The surface addressed here poses a mixed chemical problem. Its strands and loops place nonpolar side chains, which favor burial, beside charged groups and exposed backbone, which need polar partners if they are to give up water. The target is an allene oxide cyclase barrel-like domain-containing protein from Actinomycetes, and the binder is a 63-residue miniprotein.

Target sequence: MNTATAITLEDIKEICHTTIVFGGKPESGEGAQFGVNLGSSVEFEDELYDADGTQIGTATGTSVIFARPDGTIMQIVSARDDYADGSVTWSGTYTMFPVTEPKSVPAHGISGRYHGLAGTRTFQLLDRPDPETSLIKSSLVLNG

Starting binder sequence: SAAVTPDEAKRRVRRMVERRLAKSPGTTATITATVQGDVILVTVIFRKGDEVRRETYIYELER

Folding the sequences together gives this model.
Amino acid sequence: MNTATAITLEDIKEICHTTIVFGGKPESGEGAQFGVNLGSSVEFEDELYDADGTQIGTATGTSVIFARPDGTIMQIVSARDDYADGSVTWSGTYTMFPVTEPKSVPAHGISGRYHGLAGTRTFQLLDRPDPETSLIKSSLVLNG
Amino acid sequence: SAAVTPDEAKRRVRRMVERRLAKSPGTTATITATVQGDVILVTVIFRKGDEVRRETYIYELER
Repeated sequence: MNTATAITLEDIKEICHTTIVFGGKPESGEGAQFGVNLGSSVEFEDELYDADGTQIGTATGTSVIFARPDGTIMQIVSARDDYADGSVTWSGTYTMFPVTEPKSVPAHGISGRYHGLAGTRTFQLLDRPDPETSLIKSSLVLNG
Repeated sequence: SAAVTPDEAKRRVRRMVERRLAKSPGTTATITATVQGDVILVTVIFRKGDEVRRETYIYELER
């Protein structure tokens, strides 16, 4: 454990491209008022850039939007970052709103220089210019 | 900004709708935006012949 191994990738520019995979039924009645397709999944394939605009990797994954009984809208994510020097998985559940609030989920390195490290993948929605495109500021912190 | 006005949410959804309509001759779409609490619900109704599909998108309302 005390290997002094720590990896921090900060200020990642993440351009998210999503495809809404309809769960097969439209929203009805009161459910439509939240503007989410509850129970539907979203697939995404994101480009990851460093602060200089150089692409450093991709993120691929899925997410599902659902509501708790109290009406809180939640999102579950499962994804993987692929970098030139290895890969990292990240997954978790977080409250969807406010969408501009940074969100964090556990992350685990699965190959390359990230192998065996664990930590946090953080992402903050900066803009959503259309329903299938999101601009996100992200970071990754892993420790051995 | 991710938080927007209803008019801006509608414009952003229209960008996606226009891309889909360009690839689907004979399809028309109606876009409406409704504010409910802290969110904006943007509903798109696609029509082609007798076929009707409804999609709903959400944006956070700008304060």

All structures and outcomes here are computed, and no affinity has been measured. At each step a script mutates the parent, the best design so far. The starting design has no reliably modelled position on the target.

## Step 1: V13F

V13F, in the binder's first helix, produces looser predicted binding than the parent. Phenylalanine offers more nonpolar surface than valine, but neither design docks convincingly, so contacts cannot explain the difference.

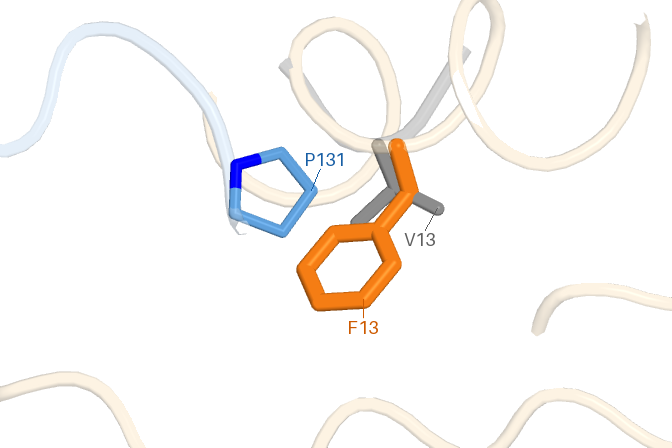
V13F near target P131, with the old side chain in gray, the new one in orange and target residues in blue. Throughout, dashed lines are the polar contacts of just the one model drawn; the text follows the consensus of the predictions, so the two can differ.

## Step 2: E60P

The predicted effect of E60P is to reduce binding. Proline removes a charge and a backbone hydrogen-bond donor from the binder's third strand, and the placement remains uncertain.

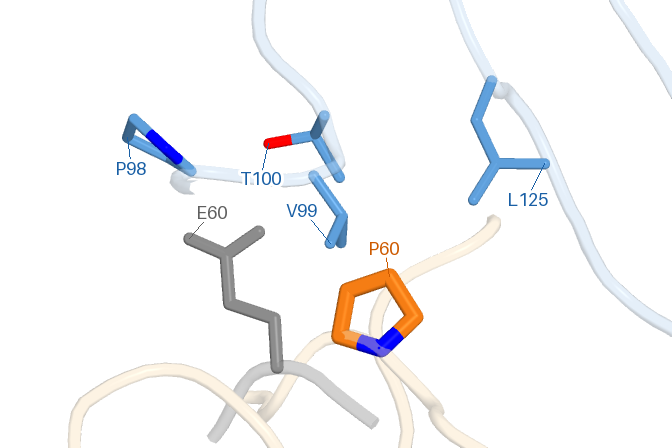
E60P with target P98, V99, T100 and L125.

## Step 3: R19F+Y59R

R19F+Y59R is predicted to be affinity-lowering. The first helix trades a positive charge for a ring, and the third strand does the reverse. No dependable complex emerges, and the two effects cannot be separated.

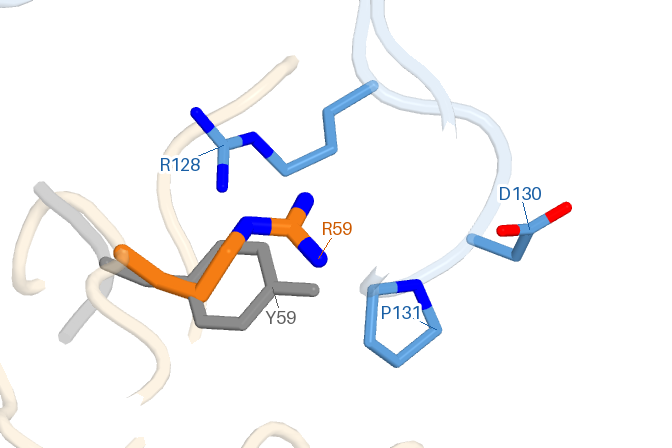
Y59R with target R128, D130 and P131.

## Step 4: R19L+R54Q

Introducing R19L+R54Q is expected to lower binding. The binder loses two positive charges, one in the first helix and one in the third strand, and still has no trustworthy interface to interpret.

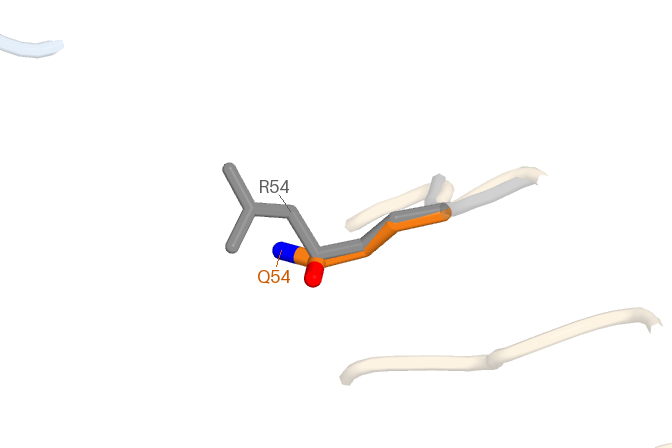
R54Q, with the old binder superposed on the new pose and no target residue close enough to draw.

## Step 5: R19V

In the R19V variant, modelled binding is weaker than in the parent. All three variants with a nonpolar residue at binder position 19 have now lost ground. This hints that the arginine is useful, although the docking is too uncertain to show how.

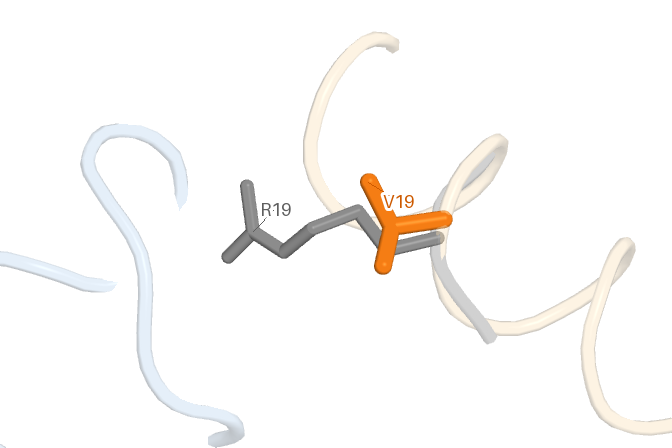
R19V, with the old binder superposed on the new pose and no target residue within drawing range.

## Step 6: E60L

E60L gives looser predicted binding than the parent. Leucine suits a strand better than proline does, yet it too leaves the placement unresolved. The starting design remains the parent.

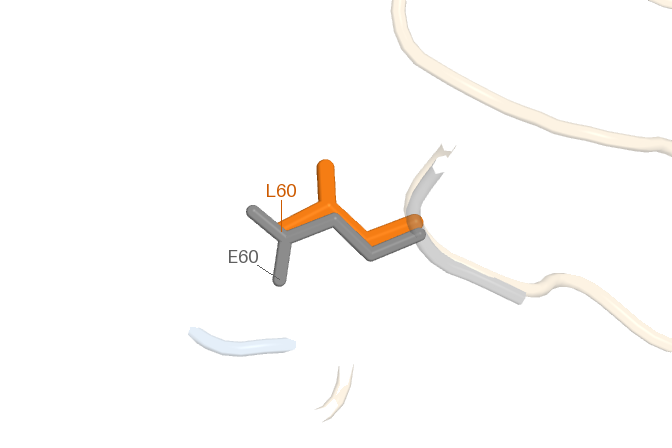
E60L, with the old binder superposed on the new pose and no target residue near enough to show.

## Step 7: A3V

What A3V does to predicted binding is improve it, and a credible complex now appears. V3, in the binder's N-terminal loop, only grazes target V99 and T100, too little contact to explain the gain. The branched side chain may instead restrict the loop to a useful shape. A3V is carried forward.

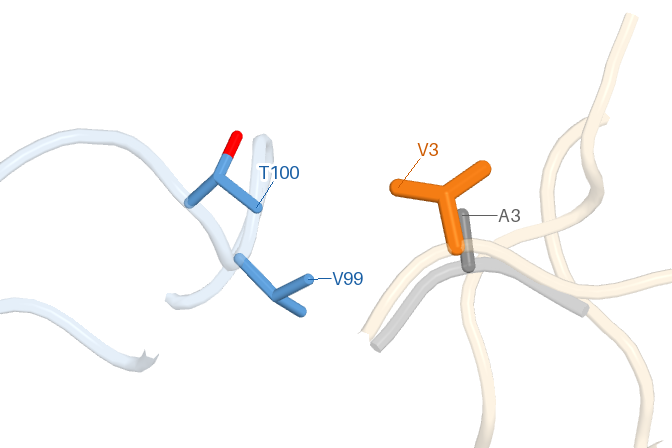
A3V with target V99 and T100.

## Step 8: E60Q

E60Q is computed to be affinity-lowering. In the parent, binder E60 lies against target F97, P98 and V99 and hydrogen-bonds to the V99 backbone. Glutamine keeps that bond but packs only against P98.

Binder A2 gains a backbone hydrogen bond with target L126, which evidently does not compensate. Since the two side chains are similar in size, the carboxylate may be what seats glutamate against this loop.

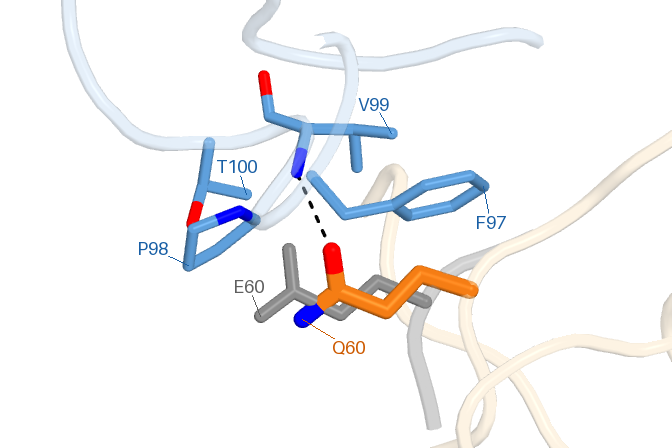
E60Q with target F97, P98, V99 and T100.

## Step 9: I58P

Introducing I58P is predicted to raise binding. In the binder's third strand, I58 contacts target I65, M96 and F97 and makes a backbone hydrogen bond to R128. Proline retains only the M96 and F97 contacts, but binder T56 now rests against target L38, and binder A2 forms the backbone bond with L126.

Proline often disrupts strands. Here its compact, rigid ring may suit the nonpolar patch while letting other parts of the binder settle closer. I58P joins A3V in the parent.

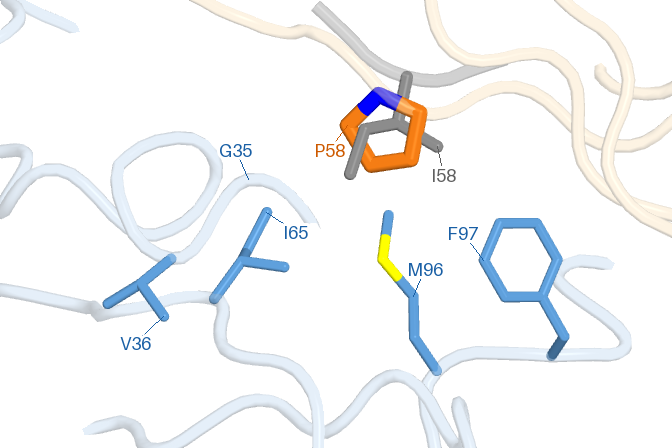
I58P with target G35, V36, I65, M96 and F97.

## Step 10: A2L

In the A2L variant, predicted binding is far weaker than in the parent. Binder A2 touches target L125 while pairing its backbone with L126, and with leucine the complex is no longer reliably placed. A larger side chain plausibly obstructs the close approach that this pairing requires.

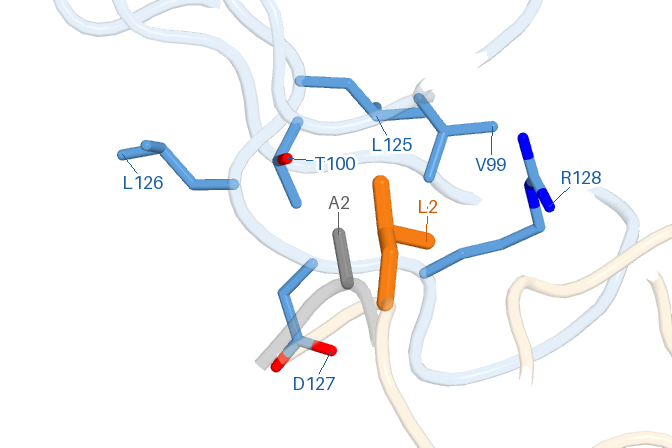
A2L with target V99, T100 and L125 through R128.

## Step 11: R12L

R12L produces much looser modelled binding. From the binder's first helix, R12 forms a salt bridge with target D127, hydrogen-bonds to the R128 backbone and lies along R128 and P129. Leucine can make neither polar interaction, and confidence in the docking is lost. The arginine appears to anchor the helix to this stretch of the target.

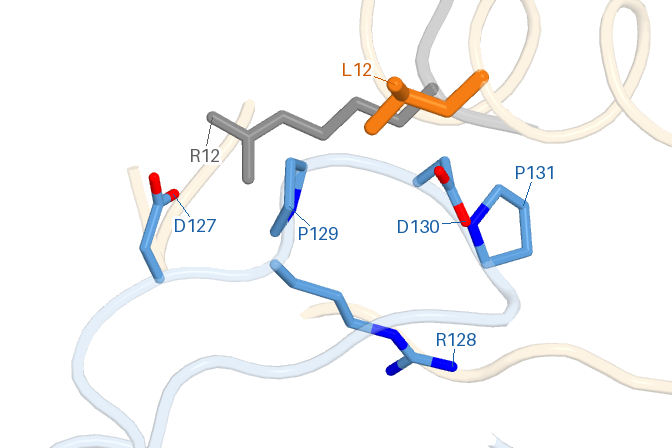
R12L with target D127 through P131.

## Step 12: M16S

The computed effect of M16S is to reduce binding sharply. Binder M16, a helical turn beyond R12, packs against target P131 and E132. Serine still touches P131 and hydrogen-bonds to E132, while binder P58 gains a backbone bond to target R128.

The added bonds do not rescue the variant. Methionine's long nonpolar chain probably covers surface that serine cannot, and serine is also a poorer helix former.

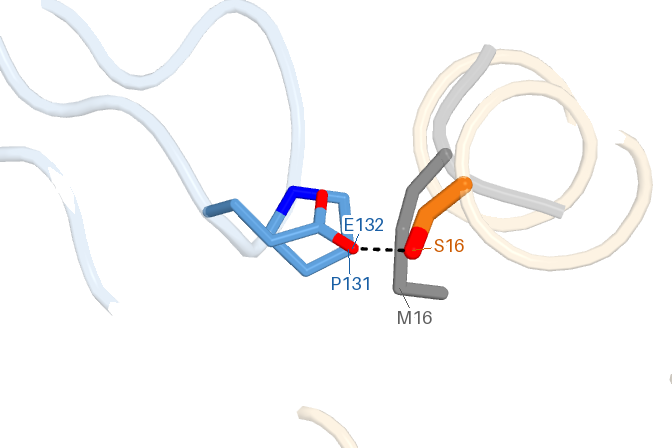
M16S with target P131 and E132.

## Step 13: A2F

A2F is predicted to be strongly affinity-lowering. Like leucine, phenylalanine leaves no dependable complex in place of alanine's contacts with target L125 and L126. Two different bulky residues now suggest that binder position 2 has little room.

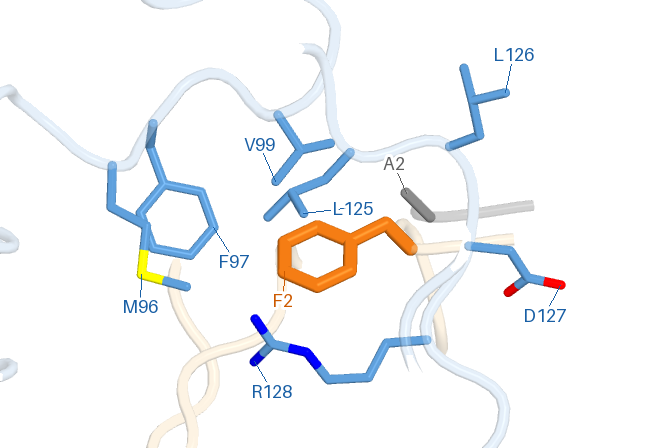
A2F with target M96, F97, V99 and L125 through R128.

## Step 14: S1R+Y57F

Introducing S1R+Y57F is expected to raise binding. At the binder's N terminus, R1 makes the same backbone hydrogen bond to target D127 as serine. In the third strand, F57 keeps tyrosine's packing against target I20 and P131, nonpolar partners with no need of a hydroxyl.

The binder also shifts: its E55 gains hydrogen bonds to the side chain and backbone of target S40, while its E60 stops packing against V99. This step alone cannot divide the credit between the mutations, and both are carried forward.

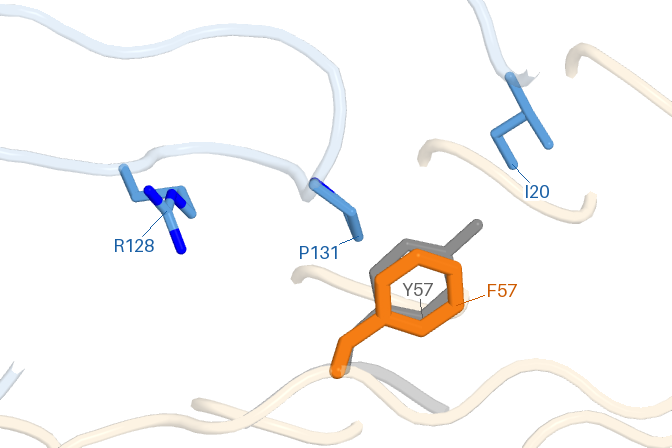
Y57F with target I20, R128 and P131.

## Step 15: R1S

In the R1S variant, which keeps F57, predicted binding is weaker than in the parent. The backbone bond to target D127 persists, and target V99 regains contact with binder E60 but loses it with A2.

This reversal shows that R1 contributes in the model, though no side-chain contact explains why. Longer-range attraction to the acidic D127 is one possibility. The parent keeps R1.

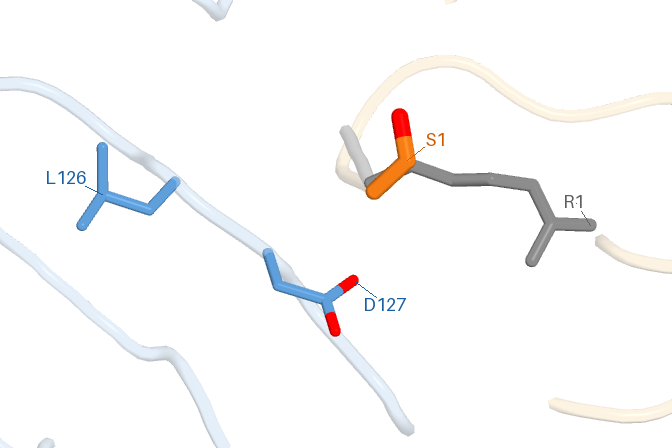
R1S with target L126 and D127.

## Step 16: R1S+A2F

R1S+A2F produces far looser predicted binding than the parent. Binder S1 still bonds to target D127. F2 keeps alanine's contacts with target V99 and L125 and adds M96, F97 and R128, but the backbone pairing with L126 disappears.

Because R1S alone costs less, A2F probably accounts for the extra damage, in agreement with step 13. Wider nonpolar contact seems a poor exchange for the close backbone fit.

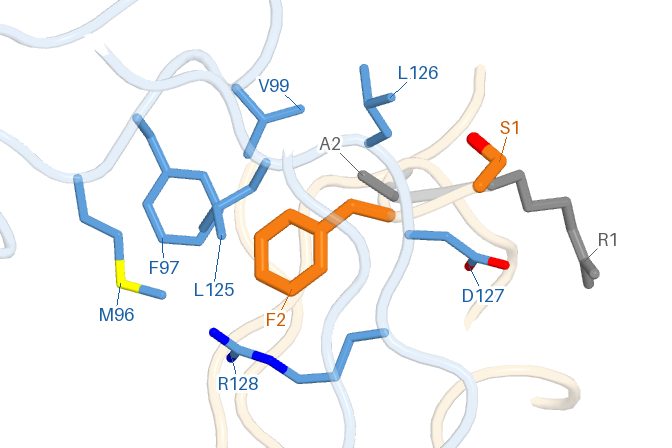
R1S+A2F with target M96, F97, V99 and L125 through R128.

## The resulting design

The best design overall comes from step 14 and carries S1R+A3V+Y57F+I58P. It is predicted to bind far better than the start, through a confidently modelled interface.

Final binder sequence: RAVVTPDEAKRRVRRMVERRLAKSPGTTATITATVQGDVILVTVIFRKGDEVRRETFPYELER

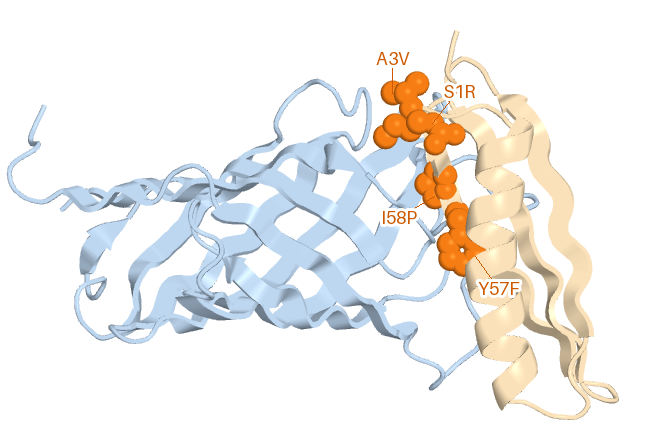
The final complex, with the target in pale blue, the binder in pale orange and side chains that differ from the start as orange spheres.

Along target L125 to E132, the predictions favor close backbone pairing and complementary charge. Binder position 2 is best kept small, with alanine pairing with L126, flanked by arginine at 1 and valine at 3. The helix needs R12 for target D127 and the R128 backbone, and a long nonpolar residue such as M16 over P131. Binder R19 forms salt bridges with target D130 and E132, and R20 with E132, although these were never tested in a well-docked parent.

The binder's third strand carries most of the remaining interface. The models favor P58 against target L38, I65, I73, M96 and F97, an aromatic ring at 57 against I20 and P131, and glutamate at 60 beside the F97 to V99 loop. Binder E55, T56 and Y59 add hydrogen bonds to target S40, L38 and R128, respectively. The predictions argue against bulk at position 2, a nonpolar replacement for R12, a short polar residue at 16 and removal of the charge at 1 or 60, even when such changes add contacts elsewhere.